The target is large ribosomal subunit protein uL11 from Pseudomonadota.

Target sequence: MSRRIQARIKLRIPAGQANPSPPVGPILGQKGINIMNFCKTFNDRTRSIEKGTIVSASIHLYSDKNFDLIIKTSPTSELLKKFSGTEIGSPKPNSEKSGKISKNQIEKIAKIKMSDMNTRNLSSIMRSIEGTARSMGIKIEK

Starting minibinder: ESEELRMFKEHLAFNQFEIVYAKRKVAEGDGDLRAEYERYLRLNQENARFNRRRVAELEEEERQ

Predicted structure:
Amino acid sequence: MSRRIQARIKLRIPAGQANPSPPVGPILGQKGINIMNFCKTFNDRTRSIEKGTIVSASIHLYSDKNFDLIIKTSPTSELLKKFSGTEIGSPKPNSEKSGKISKNQIEKIAKIKMSDMNTRNLSSIMRSIEGTARSMGIKIEK
Amino acid sequence: ESEELRMFKEHLAFNQFEIVYAKRKVAEGDGDLRAEYERYLRLNQENARFNRRRVAELEEEERQ
Repeated sequence: MSRRIQARIKLRIPAGQANPSPPVGPILGQKGINIMNFCKTFNDRTRSIEKGTIVSASIHLYSDKNFDLIIKTSPTSELLKKFSGTEIGSPKPNSEKSGKISKNQIEKIAKIKMSDMNTRNLSSIMRSIEGTARSMGIKIEK
Repeated sequence: ESEELRMFKEHLAFNQFEIVYAKRKVAEGDGDLRAEYERYLRLNQENARFNRRRVAELEEEERQ
């Protein structure tokens, strides 16, 4: 029987902490994927990464219900949160916050993302990261 | 050691584990499944080389 990709699923999962609870279990169960096998595989393959670090899991489901699991480093948005200081500490009574990030920090993020991308064009990657930062409401400082 | 250096070391270790995993899956698979793992293997090999270089650069910078 020939294997063909039937579905592509992209999830953000904390490294070492995949479990059958929502949102992972229902999404994978809906597609017929063995949830426990996925969690075990994912947690084992992410054991070198600091637990709780959000990573991107790309799952290719095949017609025979097998899957490929491709794991990428932290999404750009998670790196921006980490470096800009958003989502750190207690919120103020006025709950709206905007983080700040410097061009030097964007360059650091770009170098991290180069490890995960097919391109080695630093300025292109930085421009993409700046776009994401503006989308998130993060102020870019010089 | 800086947080940046630690992150590149973690990514390098991850790439090295994934290379071992992908090589096994290539040896076990055939057809389209083997082809997918061959592509994944090449990606992790490229990323391991890049991450290894970044670790070396940062270690030298932090030694001063």

All structures and binding outcomes here were predicted by computer, with nothing measured at the bench.

Trial 1 made three mutations in the starting binder, the initial template: F to D at position 14, Y to Q at position 40 and N to L at position 47. F14 had rested against the target's I49 and I71, Y40 against its I70, and N47 had hydrogen-bonded to its S115 backbone. The variant ranked worse and could not be placed reliably. Polar side chains probably suited those isoleucines poorly, though no single mutation could be blamed.

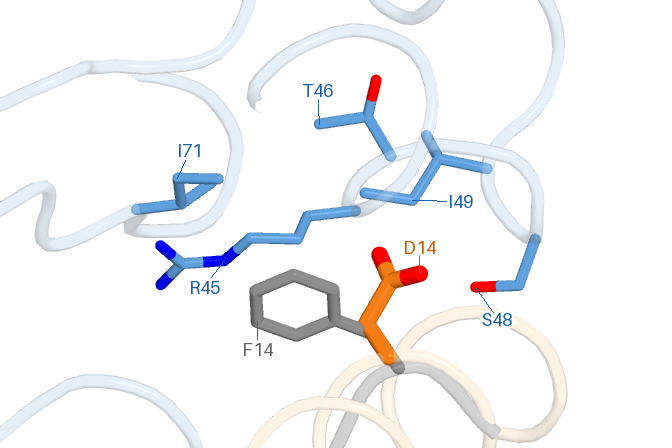
F to D at position 14, overlaid on the template's pose near target I49 and I71, with the old side chain gray, the new one orange and target residues blue. Throughout, dashed lines are the polar contacts of just the one model drawn; some don't hold up in repeat predictions, and the text doesn't count them.

Trial 2 combined E to Y at position 10, E to D at position 18 and E to F at position 36. E10 had touched target I49 and E50, E18 had formed a salt bridge with target R45, and E36 had grazed target I5 and H60. This ranked worse, with no dependable pose. One possibility is that the shorter aspartate could not reach R45.

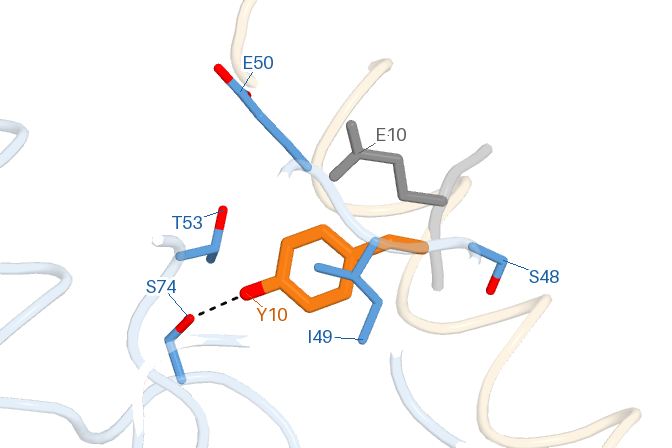
E to Y at position 10, beside target I49 and E50.

In trial 3, the mutations were V to E at position 20, E to D at position 36 and N to E at position 47. V20 had no lasting partner, E36 lay at the interface's fringe, and N47 met target S115. The design ranked worse. Its placement was uncertain, leaving the cause open.

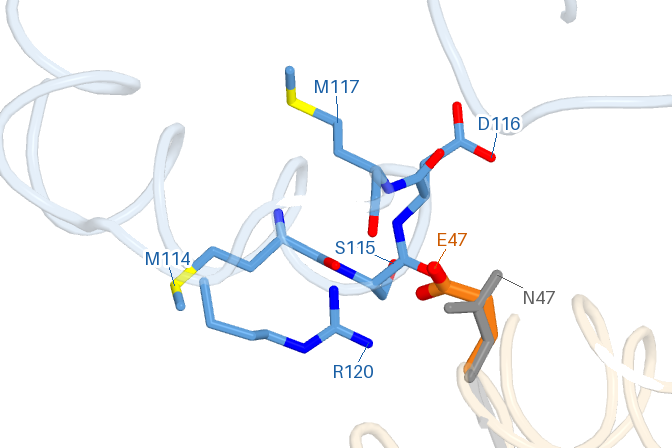
N to E at position 47, overlaid on the template's pose near target S115 and D116.

Trial 4 changed L to D at position 33, where leucine had leaned on target Y62. It ranked worse and gave no trustworthy pose. A small, charged side chain was presumably a poor substitute against an aromatic ring.

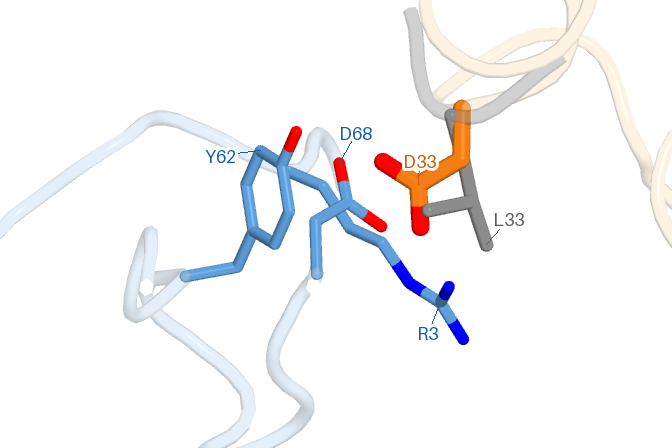
L to D at position 33, overlaid on the template's pose near target Y62 and D68.

Trial 5 tested F to M at position 14, replacing the ring against target I49 and I71. The result ranked worse, without a clear binding mode. Since methionine is also hydrophobic, phenylalanine's shape may have mattered as much as its greasiness.

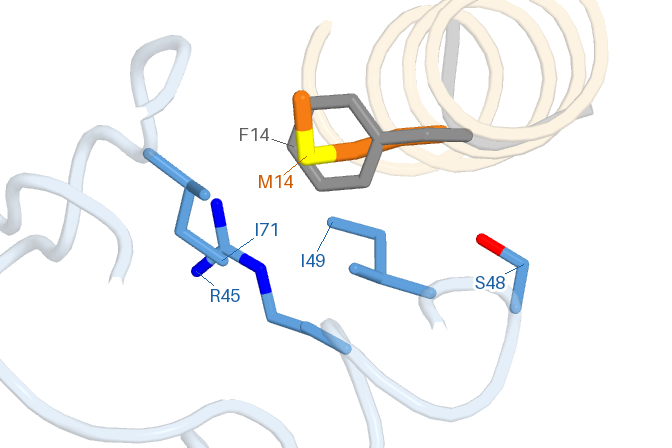
F to M at position 14, with target I49 and I71.

Trial 6 brought together F to I at position 8, Y to W at position 40 and N to Q at position 47. On the target, F8 had contacted K111 and I112, Y40 had covered I70, and N47 had bonded to S115. The combination ranked worse, its contacts unresolved. Each mutation kept the broad chemistry, so altered size or shape was a plausible cause.

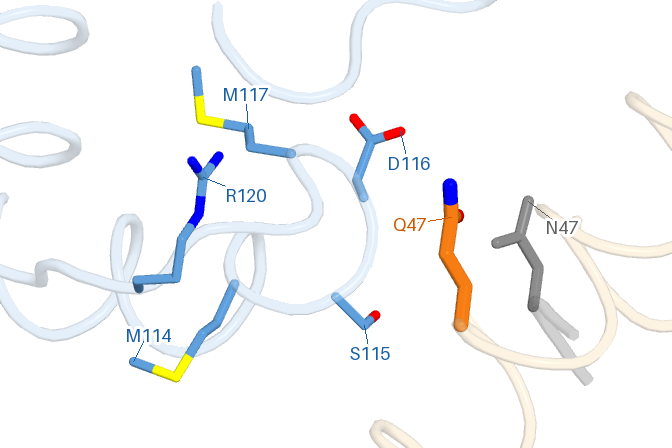
N to Q at position 47, near target S115 and D116.

Trial 7 introduced F to R at position 17, N to K at position 47 and F to Y at position 50. F17 had touched target S48, N47 target S115, and F50 target M114, S115 and R120. It ranked about the same and was not kept. R17 and K47 formed salt bridges with target D44 and D116 respectively, and Y50 hydrogen-bonded to the target's K111 backbone. Lost packing, and R17's closeness to the positive target R47, may have offset these gains.

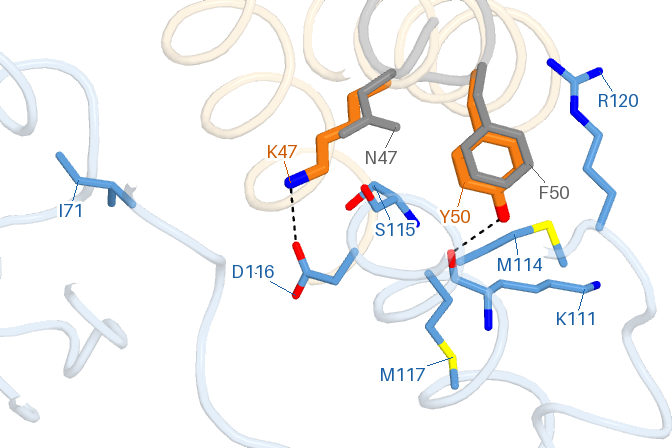
F to Y at position 50 and N to K at position 47, with target K111, S115 and D116.

Trial 8 carried F to W at position 14, Y to H at position 37 and E to F at position 46. F14 had sat on target I49 and I71, Y37 had hydrogen-bonded to target D68, and E46 had skimmed target R120. The variant ranked worse and lacked a convincing pose. Tryptophan might have been too bulky, but it was not tested alone.

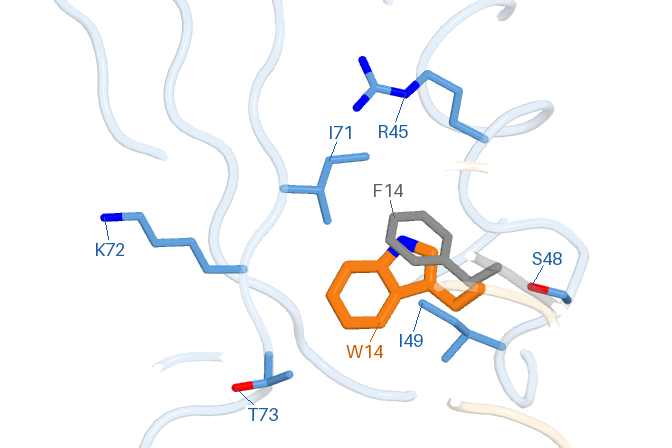
F to W at position 14, among target I49, I71 and T73.

For trial 9, the mutations were H to I at position 11, F to H at position 17 and E to K at position 18. Their target partners had been I112 (faintly), S48 and R45, respectively. This one ranked worse. No reliable contacts emerged, although putting a positive charge opposite R45 was a likely liability.

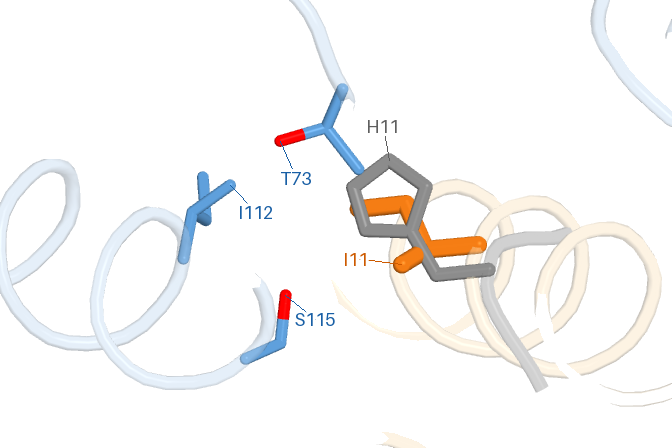
H to I at position 11, overlaid on the template's pose near target T73 and I112.

Trial 10 made F to K at position 14, D to H at position 32 and E to F at position 36. Only F14 had substantial contacts, including target I49 and I71. The design ranked worse, with its position on the target unclear. A charge on that hydrophobic patch may have contributed.

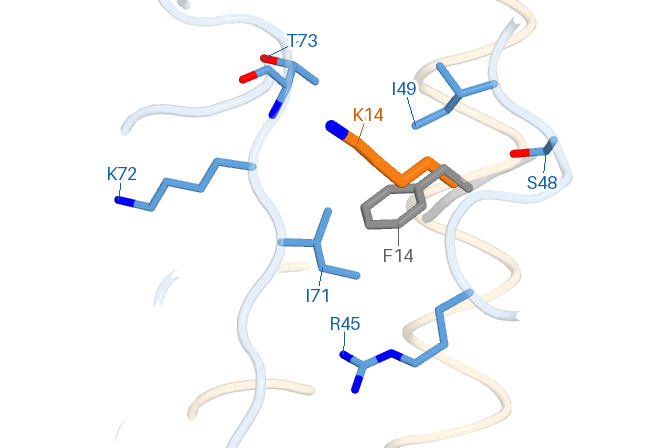
F to K at position 14, overlaid on the template's pose near target I49 and I71.

Trial 11 reversed a charge with E to K at position 36, which had lightly touched target I5 and H60. It ranked worse, and no firm pose resulted. Such faint contacts did not explain the drop.

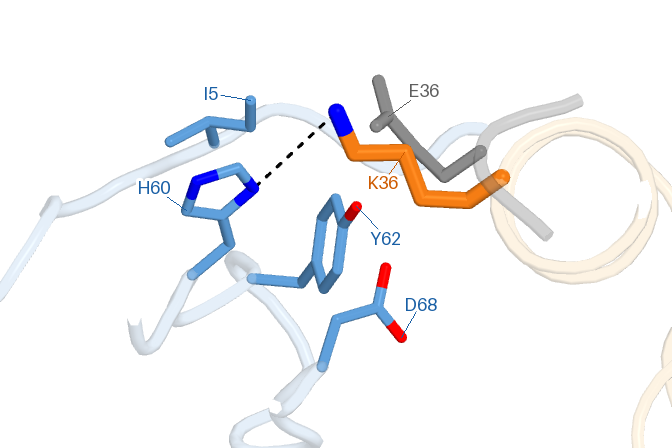
E to K at position 36, near target I5 and H60.

In trial 12, Y to I at position 37 removed the ring and hydroxyl that had met target D68. The ranking hardly moved, and the template stayed. The new contacts were uncertain, but the outcome suggested that tyrosine's hydrogen bond was dispensable.

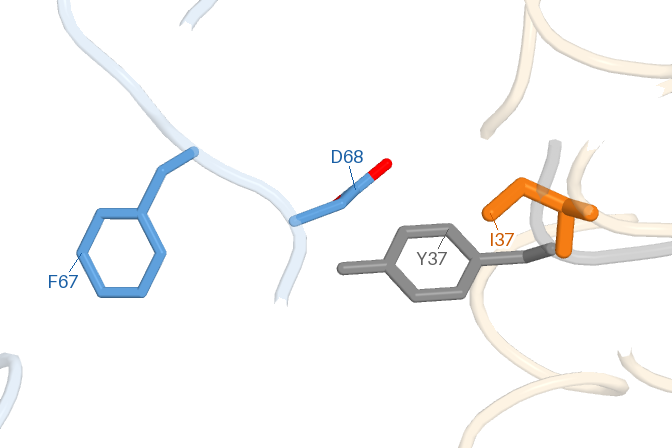
Y to I at position 37, beside target F67 and D68.

Trial 13 changed Y to D at position 21, whose ring had lain against target R45. The variant ranked worse and had no well-defined placement. Aspartate can pair with arginine, but here the broad aromatic surface seemed more useful.

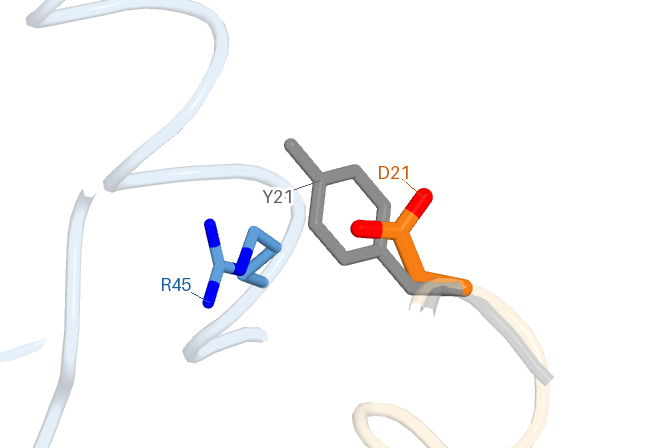
Y to D at position 21, overlaid on the template's pose by target R45.

Trial 14 made L to E at position 43, where leucine had no consistent target contact. This ranked better and became the template. E43 formed a salt bridge with target K72, probably giving an idle position a useful partner. Elsewhere, the binder's E3, F8 and F50 lost contacts with target K82, I112 and S115, respectively.

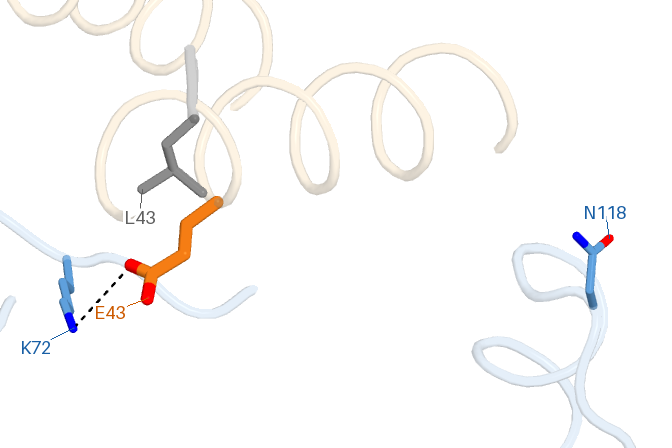
L to E at position 43, with target K72 and N118.

Trial 15 applied H to A at position 11 to the new template, in which the histidine only brushed target I49, T73 and E78. It ranked far worse, yielding no credible pose. Those light contacts could not account for so large a loss.

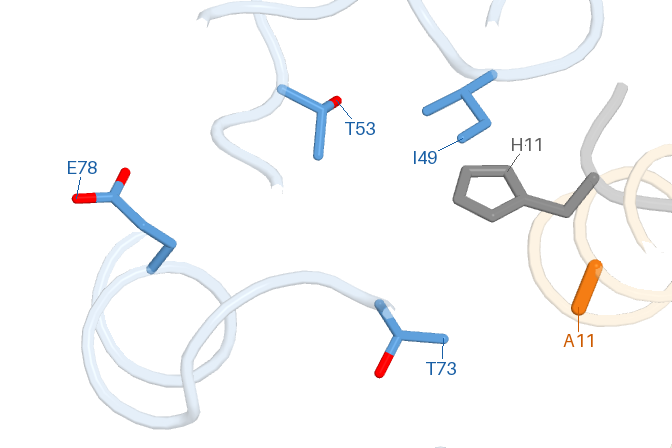
H to A at position 11, near target I49, T73 and E78.

Trial 16 tried Y to F at position 37, where tyrosine had contacted target D68 and I70 and hydrogen-bonded to D68. The mutation ranked better and was carried forward with E43. F37 kept both packing contacts without the hydrogen bond. Given that isoleucine had made little difference on the earlier template, the ring appeared to be the useful part.

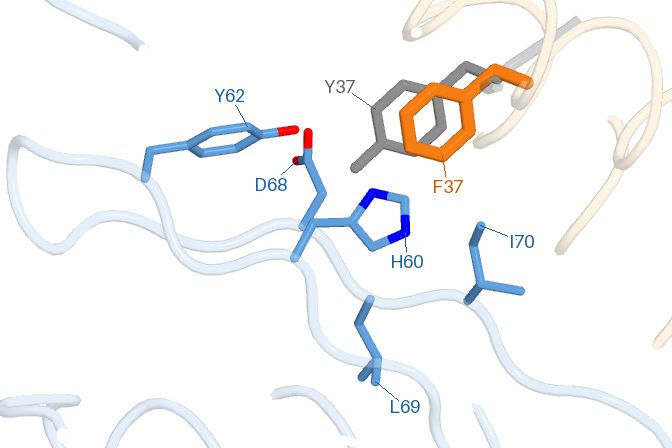
Y to F at position 37, with target H60, D68 and I70.

Trial 17 combined E to G at position 10, G to K at position 29 and F to Y at position 50. E10 had touched target S48 and the like-charged E50, G29 in the loop had no stable partner, and F50 had rested on target I112. The design ranked better, and all three mutations joined the template. In a shifted pose, G10 kept a backbone hydrogen bond to S48, while Y50 just grazed target T132. K29 hydrogen-bonded to target Y62 and formed a salt bridge with target D68, despite lying near target R3. Relieved repulsion at E50 and the new loop contacts could both have helped, but neither was isolated.

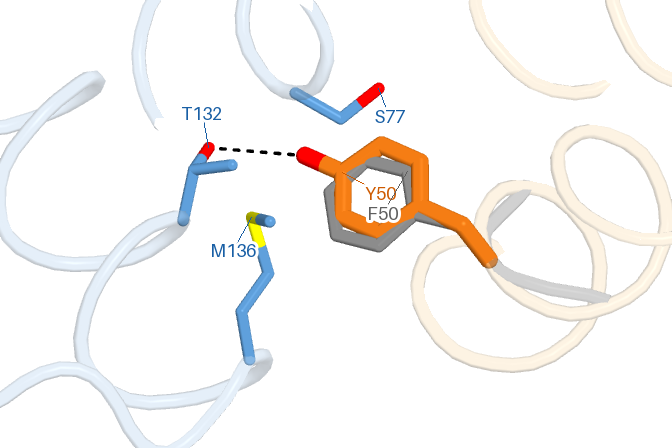
F to Y at position 50, with the old binder overlaid on the new pose near target S77, T132 and M136.

Trial 18 made Y to K at position 21, E to D at position 46 and R to N at position 53. Y21 had lain against target R45 and hydrogen-bonded to the target's L69 backbone, while the other two had no regular contacts. It ranked far worse. The pose moved, with N53 hydrogen-bonding to target D116 and D46 scarcely reaching target M117. K21 still touched R45 but lacked the L69 bond. Losing the tyrosine was the likeliest cause, in line with trial 13.

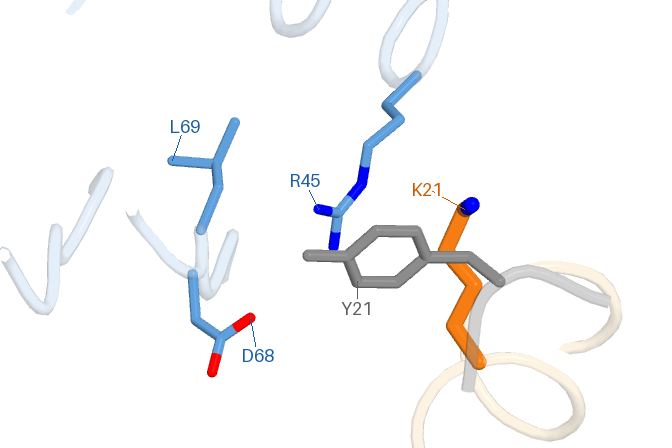
Y to K at position 21, beside target R45 and L69.

The best design came from trial 17 and ranked far better than the start, carrying G10, K29, F37, E43 and Y50: ESEELRMFKGHLAFNQFEIVYAKRKVAEKDGDLRAEFERYLRENQENARYNRRRVAELEEEERQ

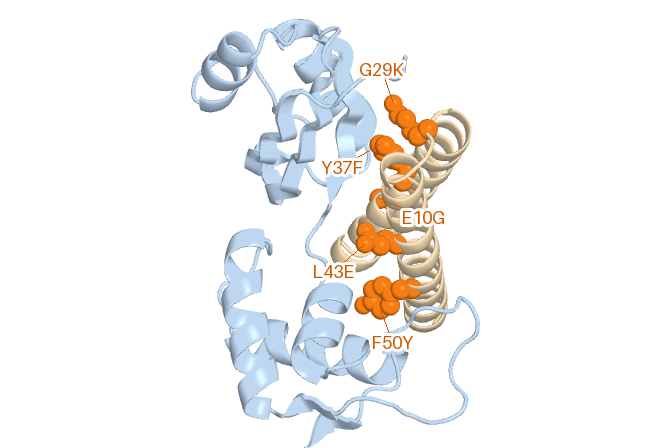
The final complex, with the target pale blue, the binder pale orange and side chains that differ from the start as orange spheres.

For this target, the predictions favored an aromatic core: binder F14 against target I49 and I71, Y21 against target R45 and the L69 backbone, and F37 and Y40 around target I70. Complementary charges surrounded it, pairing binder E18 with target R45, E36 with R8, E43 with K72, and both K25 and K29 with D68. The best design also had no acid at position 10, near target E50, though that mutation was never tested alone.

The predictions disfavored replacing binder F14 or Y21, placing aspartate at position 33 or lysine at position 36, and trimming H11 to alanine, however minor its contacts looked.